# Reading a minibinder interface on an acyl carrier protein

The target is the oxytetracycline polyketide synthase acyl carrier protein of Streptomyces rimosus: MTLLTLSDLLTLLRECAGEEESIDLGGDVEDVAFDALGYDSLALLNTVGRIERDYGVQLGDDAVEKATTPRALIEMTNASLTGASPSAGGAARDK

The starting design is a 64-residue minibinder: PRRILRLEGYEVEYEITEDEDGTTIYDFRLRNRETGEEIPFSIPVASTSLREIHRILQDVIASR

Predicted complex (target, then binder):
Amino acid sequence: MTLLTLSDLLTLLRECAGEEESIDLGGDVEDVAFDALGYDSLALLNTVGRIERDYGVQLGDDAVEKATTPRALIEMTNASLTGASPSAGGAARDK
Amino acid sequence: PRRILRLEGYEVEYEITEDEDGTTIYDFRLRNRETGEEIPFSIPVASTSLREIHRILQDVIASR
């Protein structure tokens, strides 16, 4: 199982929403809102769809509404991946 | 802001407008990244649901 990293997410953003000259993903962007980075909701939803396909998770509309920053999206994705793990699937913790 | 996305081997540029009824319209222009073919017309998609607009875009691309 491969977890989503910031580097992986930025790569997906470039692939799914392009990289504008006015959008700088090389800086410290982990806590910058996607809106402030220049991504609208459709571009974000498209990127989320790519994450779902590549990582085998279901994030749905919650990701677009709740994950306003790269950090939040990474955390949401990895929480889904960890919860779906067969080795963690028997965890009676908090379920 | 510039509105571009990439989906299923296509580069998609779009504009967002509103019709007379207040319905949001995404006007998509598509270019096949593998062949370089540019679709010479916009494909308008109207909905009040962002998820539905994205799904329709996926379906349009998949049907090509």

The site centres on a target helix bearing Leu42, Leu45 and Asn46, flanked by the acidic Asp40 and Asp61 and the backbone around Cys16. The binder meets it with three strands and a helix. All structures and changes in binding described here come from computation, not experiment.

## 1. Positions 5 and 6

What follows from changing leucine 5 to isoleucine and arginine 6 to tryptophan? Binder Leu5 rests against target Leu42 and Asn46, while the binder's Arg6 contacts target Arg14, Glu15, Cys16 and Asn46.

The pair is predicted to be neutral and is not kept. Ile5 adds target Ala43, and Trp6 lies against target Glu19. The main-chain hydrogen bonds from position 6 to target Cys16 and Asn46 survive, which may explain the tolerance.

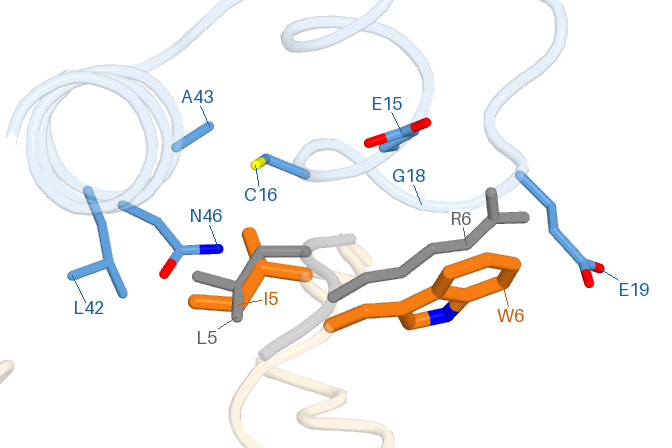
Leucine 5 to isoleucine and arginine 6 to tryptophan, with old side chains gray, new ones orange, and target residues including Cys16, Glu19 and Leu42 blue. Here and below, any dashes link polar atoms that lie close in one sampled model; a bond that most other predictions lack is treated as absent in the text.

## 2. Positions 5 and 54

What if leucine 5 to isoleucine comes with histidine 54 to leucine? Both original residues touch target Leu42 and Asn46; the histidine hydrogen-bonds to the latter and also meets target Leu45.

This mutant scores below the start. Leu54 loses target Asn46, and the salt bridges to target Asp40 and Arg53 disappear. These losses may add up, but neither mutation can be singled out.

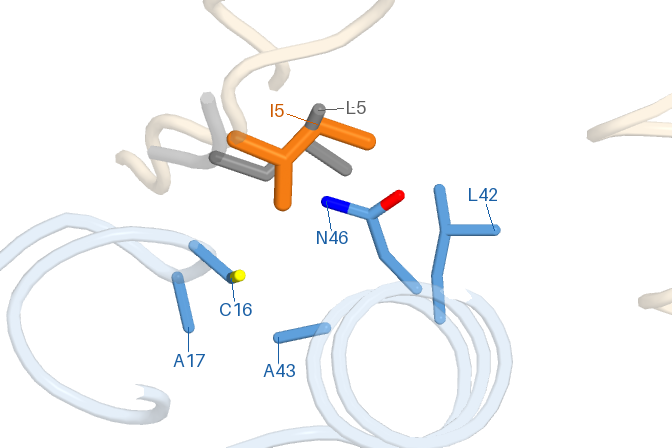
Leucine 5 to isoleucine near target Cys16, Ala43 and Asn46.

## 3. Positions 6 and 47

How do arginine 6 to tyrosine and serine 47 to glycine fare? The arginine bonds to the backbone of target Arg14 and lies along Glu15 and Cys16; the serine, in a loop, has no lasting target contact.

The modelled interface improves, making this the best design so far. Tyr6 keeps the main-chain bonds and covers target Cys16, Ala17 and Gly18. A flat ring plausibly suits these small residues, though Gly47 may contribute.

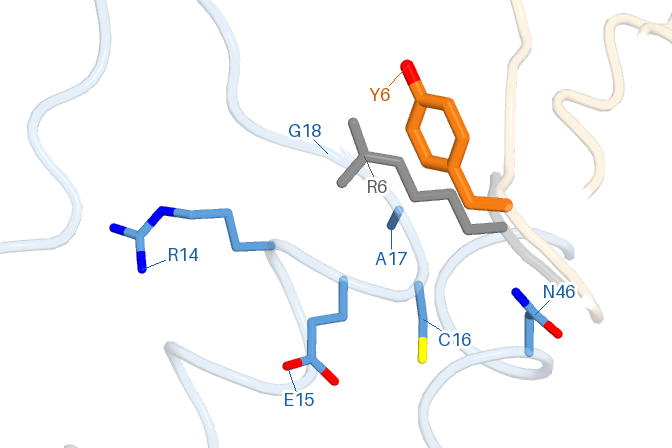
Arginine 6 to tyrosine beside target Cys16, Ala17 and Gly18.

## 4. Positions 7 and 26

Binder Leu7 grazes target Asn46, and binder Tyr26 leans on target Leu42. What happens on changing leucine 7 to tyrosine and tyrosine 26 to valine?

Predicted affinity is about the same, and neither mutation is kept. Tyr7 only brushes target Asn46 and Arg53, and Val26 hardly reaches Leu42. Other binder residues around that leucine may make the ring at 26 dispensable.

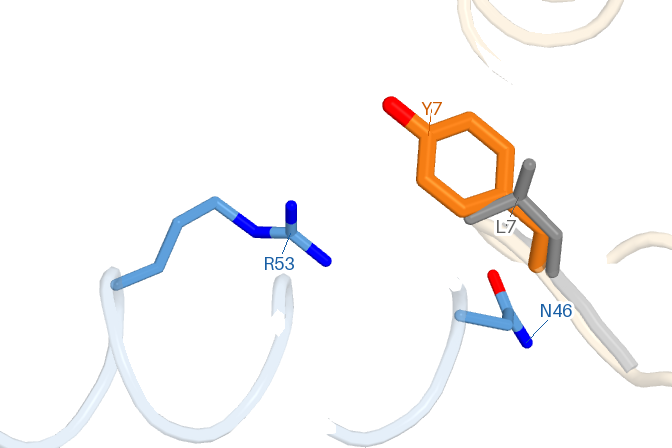
Leucine 7 to tyrosine with target Asn46 and Arg53.

## 5. Positions 14 and 16

What about tyrosine 14 to histidine with isoleucine 16 to asparagine? The tyrosine hydrogen-bonds to target Asp40 and touches Leu42, while the isoleucine skims Asp40.

The mutant is expected to be a weaker binder. His14 retains the hydrogen bond but fits less closely against Asp40, Asn16 makes no stable contact, and binder Tyr26 leaves Leu42. The more polar pair may support this face of the sheet less well.

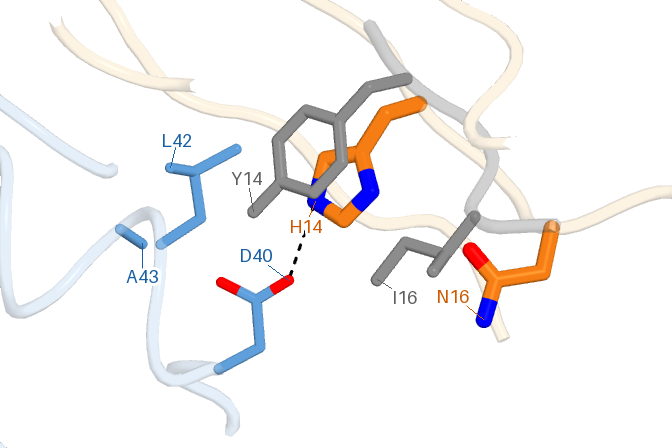
Tyrosine 14 to histidine and isoleucine 16 to asparagine near target Asp40 and Leu42.

## 6. Positions 7 and 51

Binder Arg51 forms a salt bridge with target Asp61, bonds to the Gly60 backbone and touches Leu45; binder Leu7 just reaches target Asn46. What comes of leucine 7 to glutamine and arginine 51 to histidine?

The pair is predicted to be strongly deleterious. The binder cannot be placed reliably, so its new contacts are unknown. Histidine, shorter and mostly uncharged, probably cannot replace the salt bridge, although Gln7 may share responsibility.

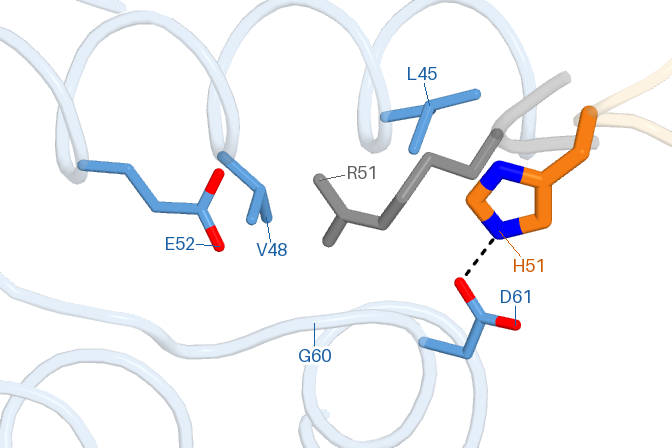
Arginine 51 to histidine with target Leu45, Gly60 and Asp61.

## 7. Positions 3 and 54

How does the design respond to arginine 3 to histidine plus histidine 54 to leucine? The arginine pairs with the charge of target Asp40, and the original histidine contacts target Leu42, Leu45 and Asn46.

It scores level with the best design so far, which stays. His3 hydrogen-bonds to Asp40, and Leu54 keeps its neighbours without the Asn46 bond. New contacts from the binder's amino terminus to target Glu19, Glu20 and Gly38 may compensate.

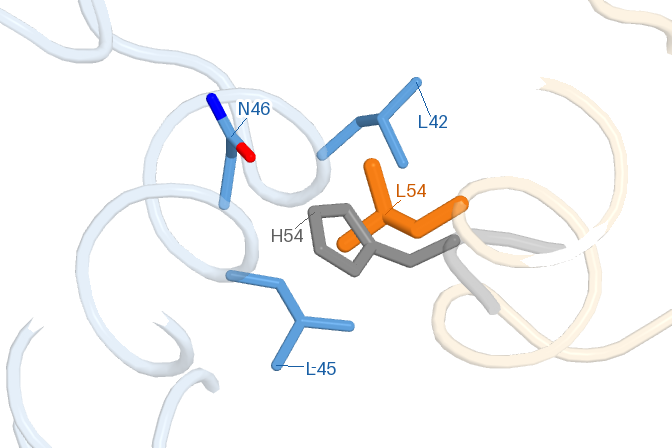
Histidine 54 to leucine among target Leu42, Leu45 and Asn46.

## 8. Positions 6 and 7

Binder Tyr6 covers target Cys16 through Gly18, and binder Leu7 lightly touches target Asn46. What do tyrosine 6 to tryptophan and leucine 7 to histidine do?

They are expected to reduce affinity sharply. Trp6 trades target Ala17 for Glu15, His7 bonds to Asn46, and binder Arg3 loses its salt bridge. Since tryptophan is tolerated in mutant 1, and loss of that bridge in mutant 7, the contacts do not readily explain so large a drop.

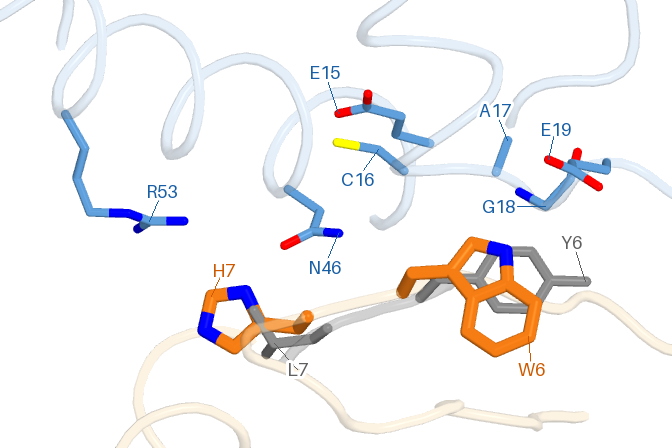
Tyrosine 6 to tryptophan and leucine 7 to histidine near target Cys16, Gly18 and Asn46.

## 9. Positions 50 and 54

What results from leucine 50 to methionine and histidine 54 to tyrosine? The leucine contacts target Ser41, Leu42 and Leu45; the histidine shares those leucines and bonds to target Asn46.

The modelled interface deteriorates. Tyr54 preserves the histidine's contacts, but Met50 misses Leu45 and binder Leu5 shifts from target Asn46 toward Ala17. The longer side chains may alter how the binder sits.

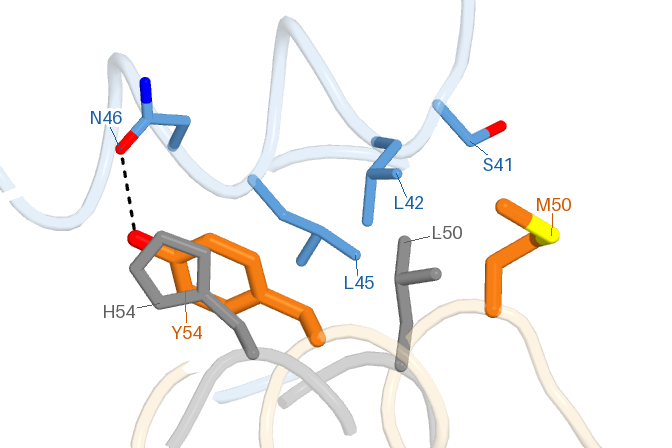
Leucine 50 to methionine and histidine 54 to tyrosine with target Ser41, Leu42, Leu45 and Asn46.

## 10. Positions 3 and 6

Binder Arg3 bridges to target Asp40, and binder Tyr6 lies over target Cys16 through Gly18. Where do arginine 3 to tryptophan and tyrosine 6 to phenylalanine lead?

The change is predicted to be neutral and is set aside. Trp3 rests on Asp40, while Phe6 spans target Glu15 through Gly18. Apparently neither the charge at 3 nor the hydroxyl at 6 is essential.

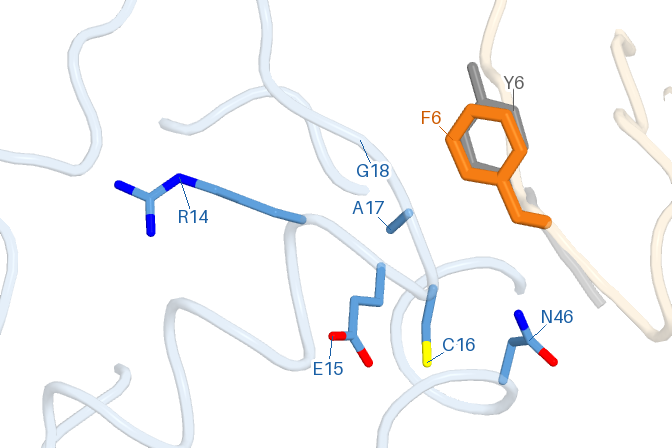
Tyrosine 6 to phenylalanine along target Glu15 through Gly18.

## 11. Positions 4 and 5

What is the effect of isoleucine 4 to valine with leucine 5 to phenylalanine? The isoleucine brushes target Ala17 and Ala43, and the leucine nestles among target Leu42, Ala43 and Asn46.

The mutant scores below the best design so far. Val4 grazes only Ala17. Phe5 keeps the same partners, but binder Tyr6, Leu50 and His54 each lose some contact, suggesting that the ring crowds its surroundings.

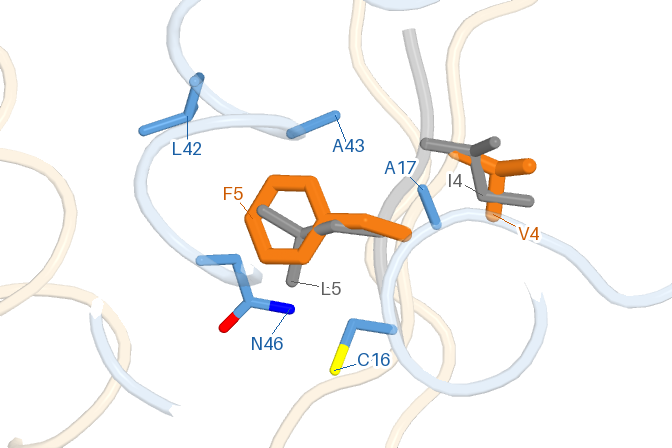
Isoleucine 4 to valine and leucine 5 to phenylalanine near target Ala17, Leu42 and Ala43.

## 12. Positions 26 and 50

Binder Tyr26 and Leu50 both meet target Leu42, and Leu50 also reaches target Ser41 and Leu45. How do tyrosine 26 to isoleucine and leucine 50 to glutamate perform?

They are expected to reduce affinity. Ile26 has no persistent contact, and Glu50 keeps only Ser41. Because mutant 4 tolerates a smaller residue at 26, the likelier cause is a charge beside the target's leucines.

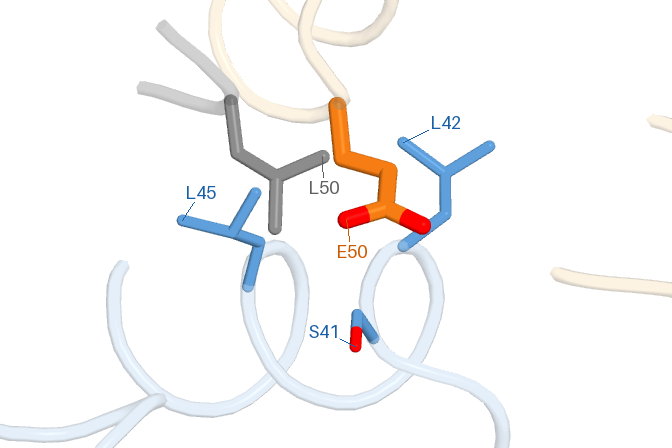
Leucine 50 to glutamate beside target Ser41, Leu42 and Leu45.

## 13. Positions 6 and 54

What happens with tyrosine 6 to glutamine and histidine 54 to serine? The tyrosine covers target Cys16 through Gly18, the histidine meets target Leu42 and Leu45, and both bond to target Asn46.

This is expected to be a far weaker binder, and no dependable binding arrangement emerges. Replacing both rings with smaller polar groups may remove too much contact surface.

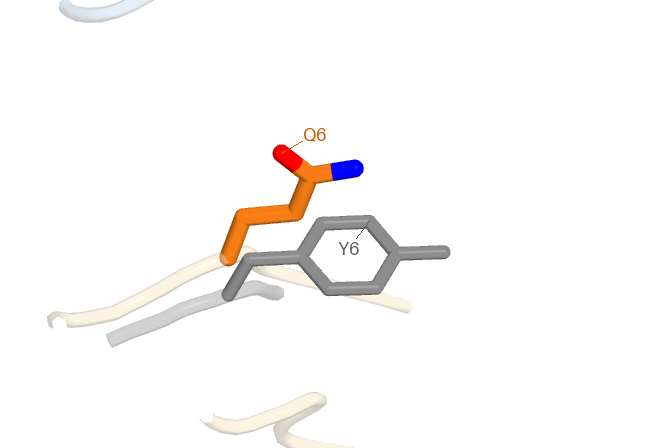
Tyrosine 6 to glutamine, with the previous binder overlaid on the new pose and no target residue near enough to draw.

## 14. Positions 6 and 7

With binder Tyr6 over target Cys16 through Gly18 and binder Leu7 skimming target Asn46, what follows from tyrosine 6 to methionine and leucine 7 to tyrosine?

The modelled interface deteriorates markedly. Tyr7 bonds to target Arg53. Met6 keeps its main-chain bonds, but its side chain settles on target Glu15 instead. As mutant 4 tolerates Tyr7, the missing ring at 6 is the more probable cause.

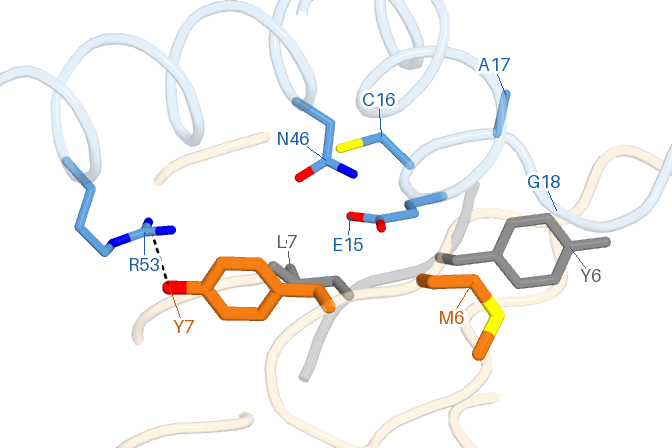
Tyrosine 6 to methionine and leucine 7 to tyrosine with target Glu15, Cys16 and Arg53.

## 15. Positions 1 and 5

What about proline 1 to serine with leucine 5 to isoleucine? The proline has no regular target partner, and the leucine touches target Leu42, Ala43 and Asn46.

The pair is expected to enhance affinity and is carried forward. Ser1 stays free, and Ile5 has the same partners, so the contacts do not explain the gain. Isoleucine's preference for strands might help, but its effect is not isolated.

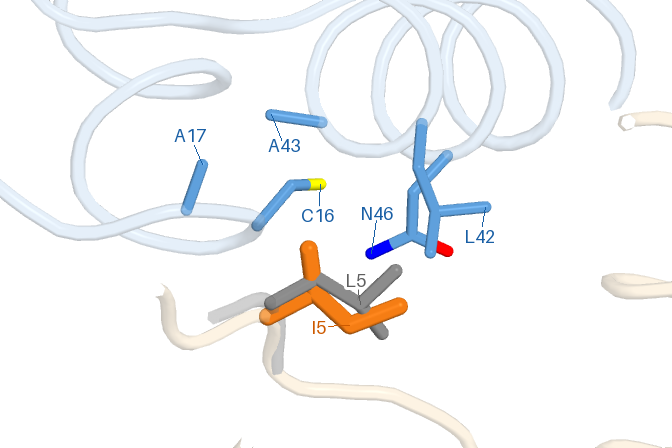
Leucine 5 to isoleucine among target Leu42, Ala43 and Asn46.

## 16. Positions 54 and 63

Binder His54 still touches target Leu42 and Leu45 and bonds to Asn46, whereas binder Ser63 lacks a stable contact. How do histidine 54 to leucine and serine 63 to alanine fare?

Predicted binding hardly changes, and neither is adopted. Leu54 gives up Asn46, perhaps offset by binder Ile53 reaching Leu42 and binder Ser1 bonding to target Glu20. Mutant 2 also combines Ile5 and Leu54, so the surrounding sequence seems to matter.

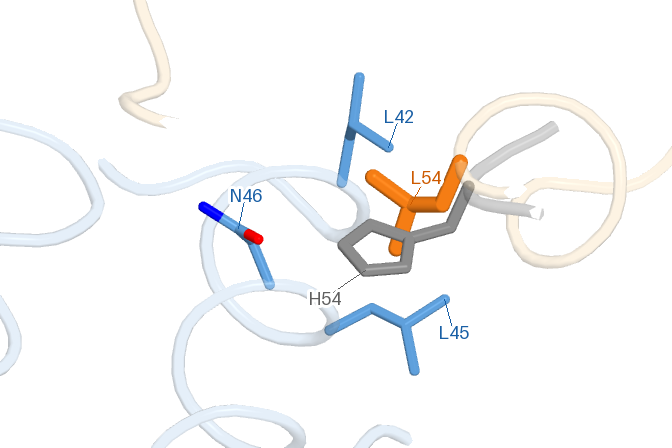
Histidine 54 to leucine facing target Leu42, Leu45 and Asn46.

## 17. Positions 10 and 12

What comes of tyrosine 10 to tryptophan and valine 12 to isoleucine? Both lie on the binder's second strand without consistent target contact.

The mutations are predicted to be slightly beneficial and are kept. Neither new residue engages the target, so the contacts offer no explanation; better packing within the binder is one possibility.

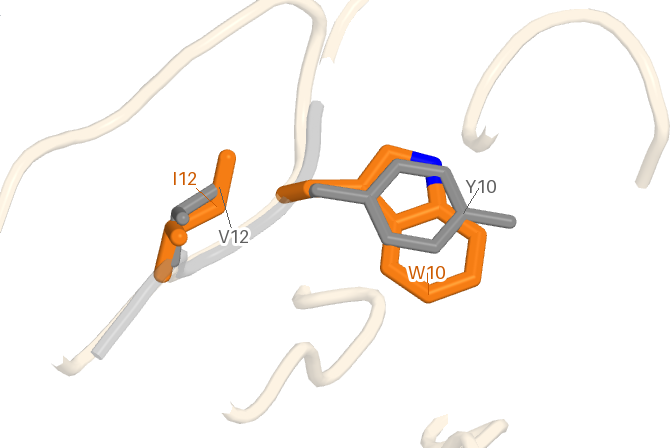
Tyrosine 10 to tryptophan and valine 12 to isoleucine, with no target residue near enough to draw.

## What this target asks of a binder

The best design overall combines mutants 3, 15 and 17: SRRIIYLEGWEIEYEITEDEDGTTIYDFRLRNRETGEEIPFSIPVAGTSLREIHRILQDVIASR

It scores far above the start, and its interface is modelled with confidence.

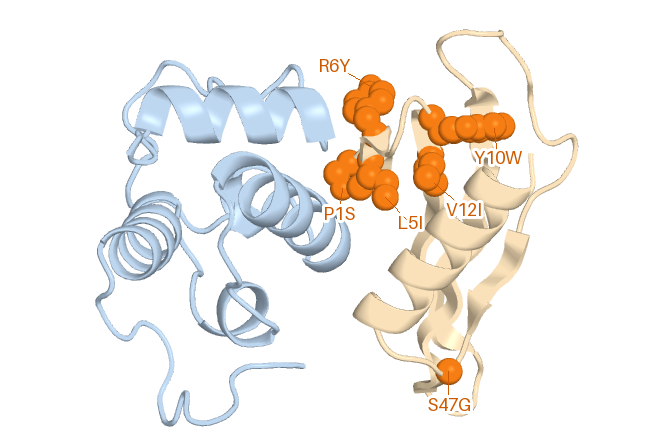
The final complex, with the target pale blue, the binder pale orange and side chains that differ from the start as orange spheres.

The predictions favor a first strand whose backbone at position 6 bonds to target Cys16 and Asn46, with tyrosine or phenylalanine there covering target Ala17 and Gly18. Next door, position 5 suits a branched aliphatic residue. Target Leu42 is surrounded by binder Ile5, Tyr14, Tyr26, Phe28, Leu50 and Ile53, although position 26 tolerates valine.

At the rim, the favored design offers Arg3 and Tyr14 to target Asp40, Arg51 to target Asp61, and His54 to target Asn46. Position 3 also accepts histidine or tryptophan, and position 54 sometimes accepts leucine.

Because the mutations come in pairs, the cautions are inferences. The predictions disfavor trading the ring at 6 for a flexible chain, adding bulk at 5 or at 50 and 54, making 14 and 16 more polar, placing glutamine or histidine at 7, putting a negative charge at 50, and giving up the arginine at 51.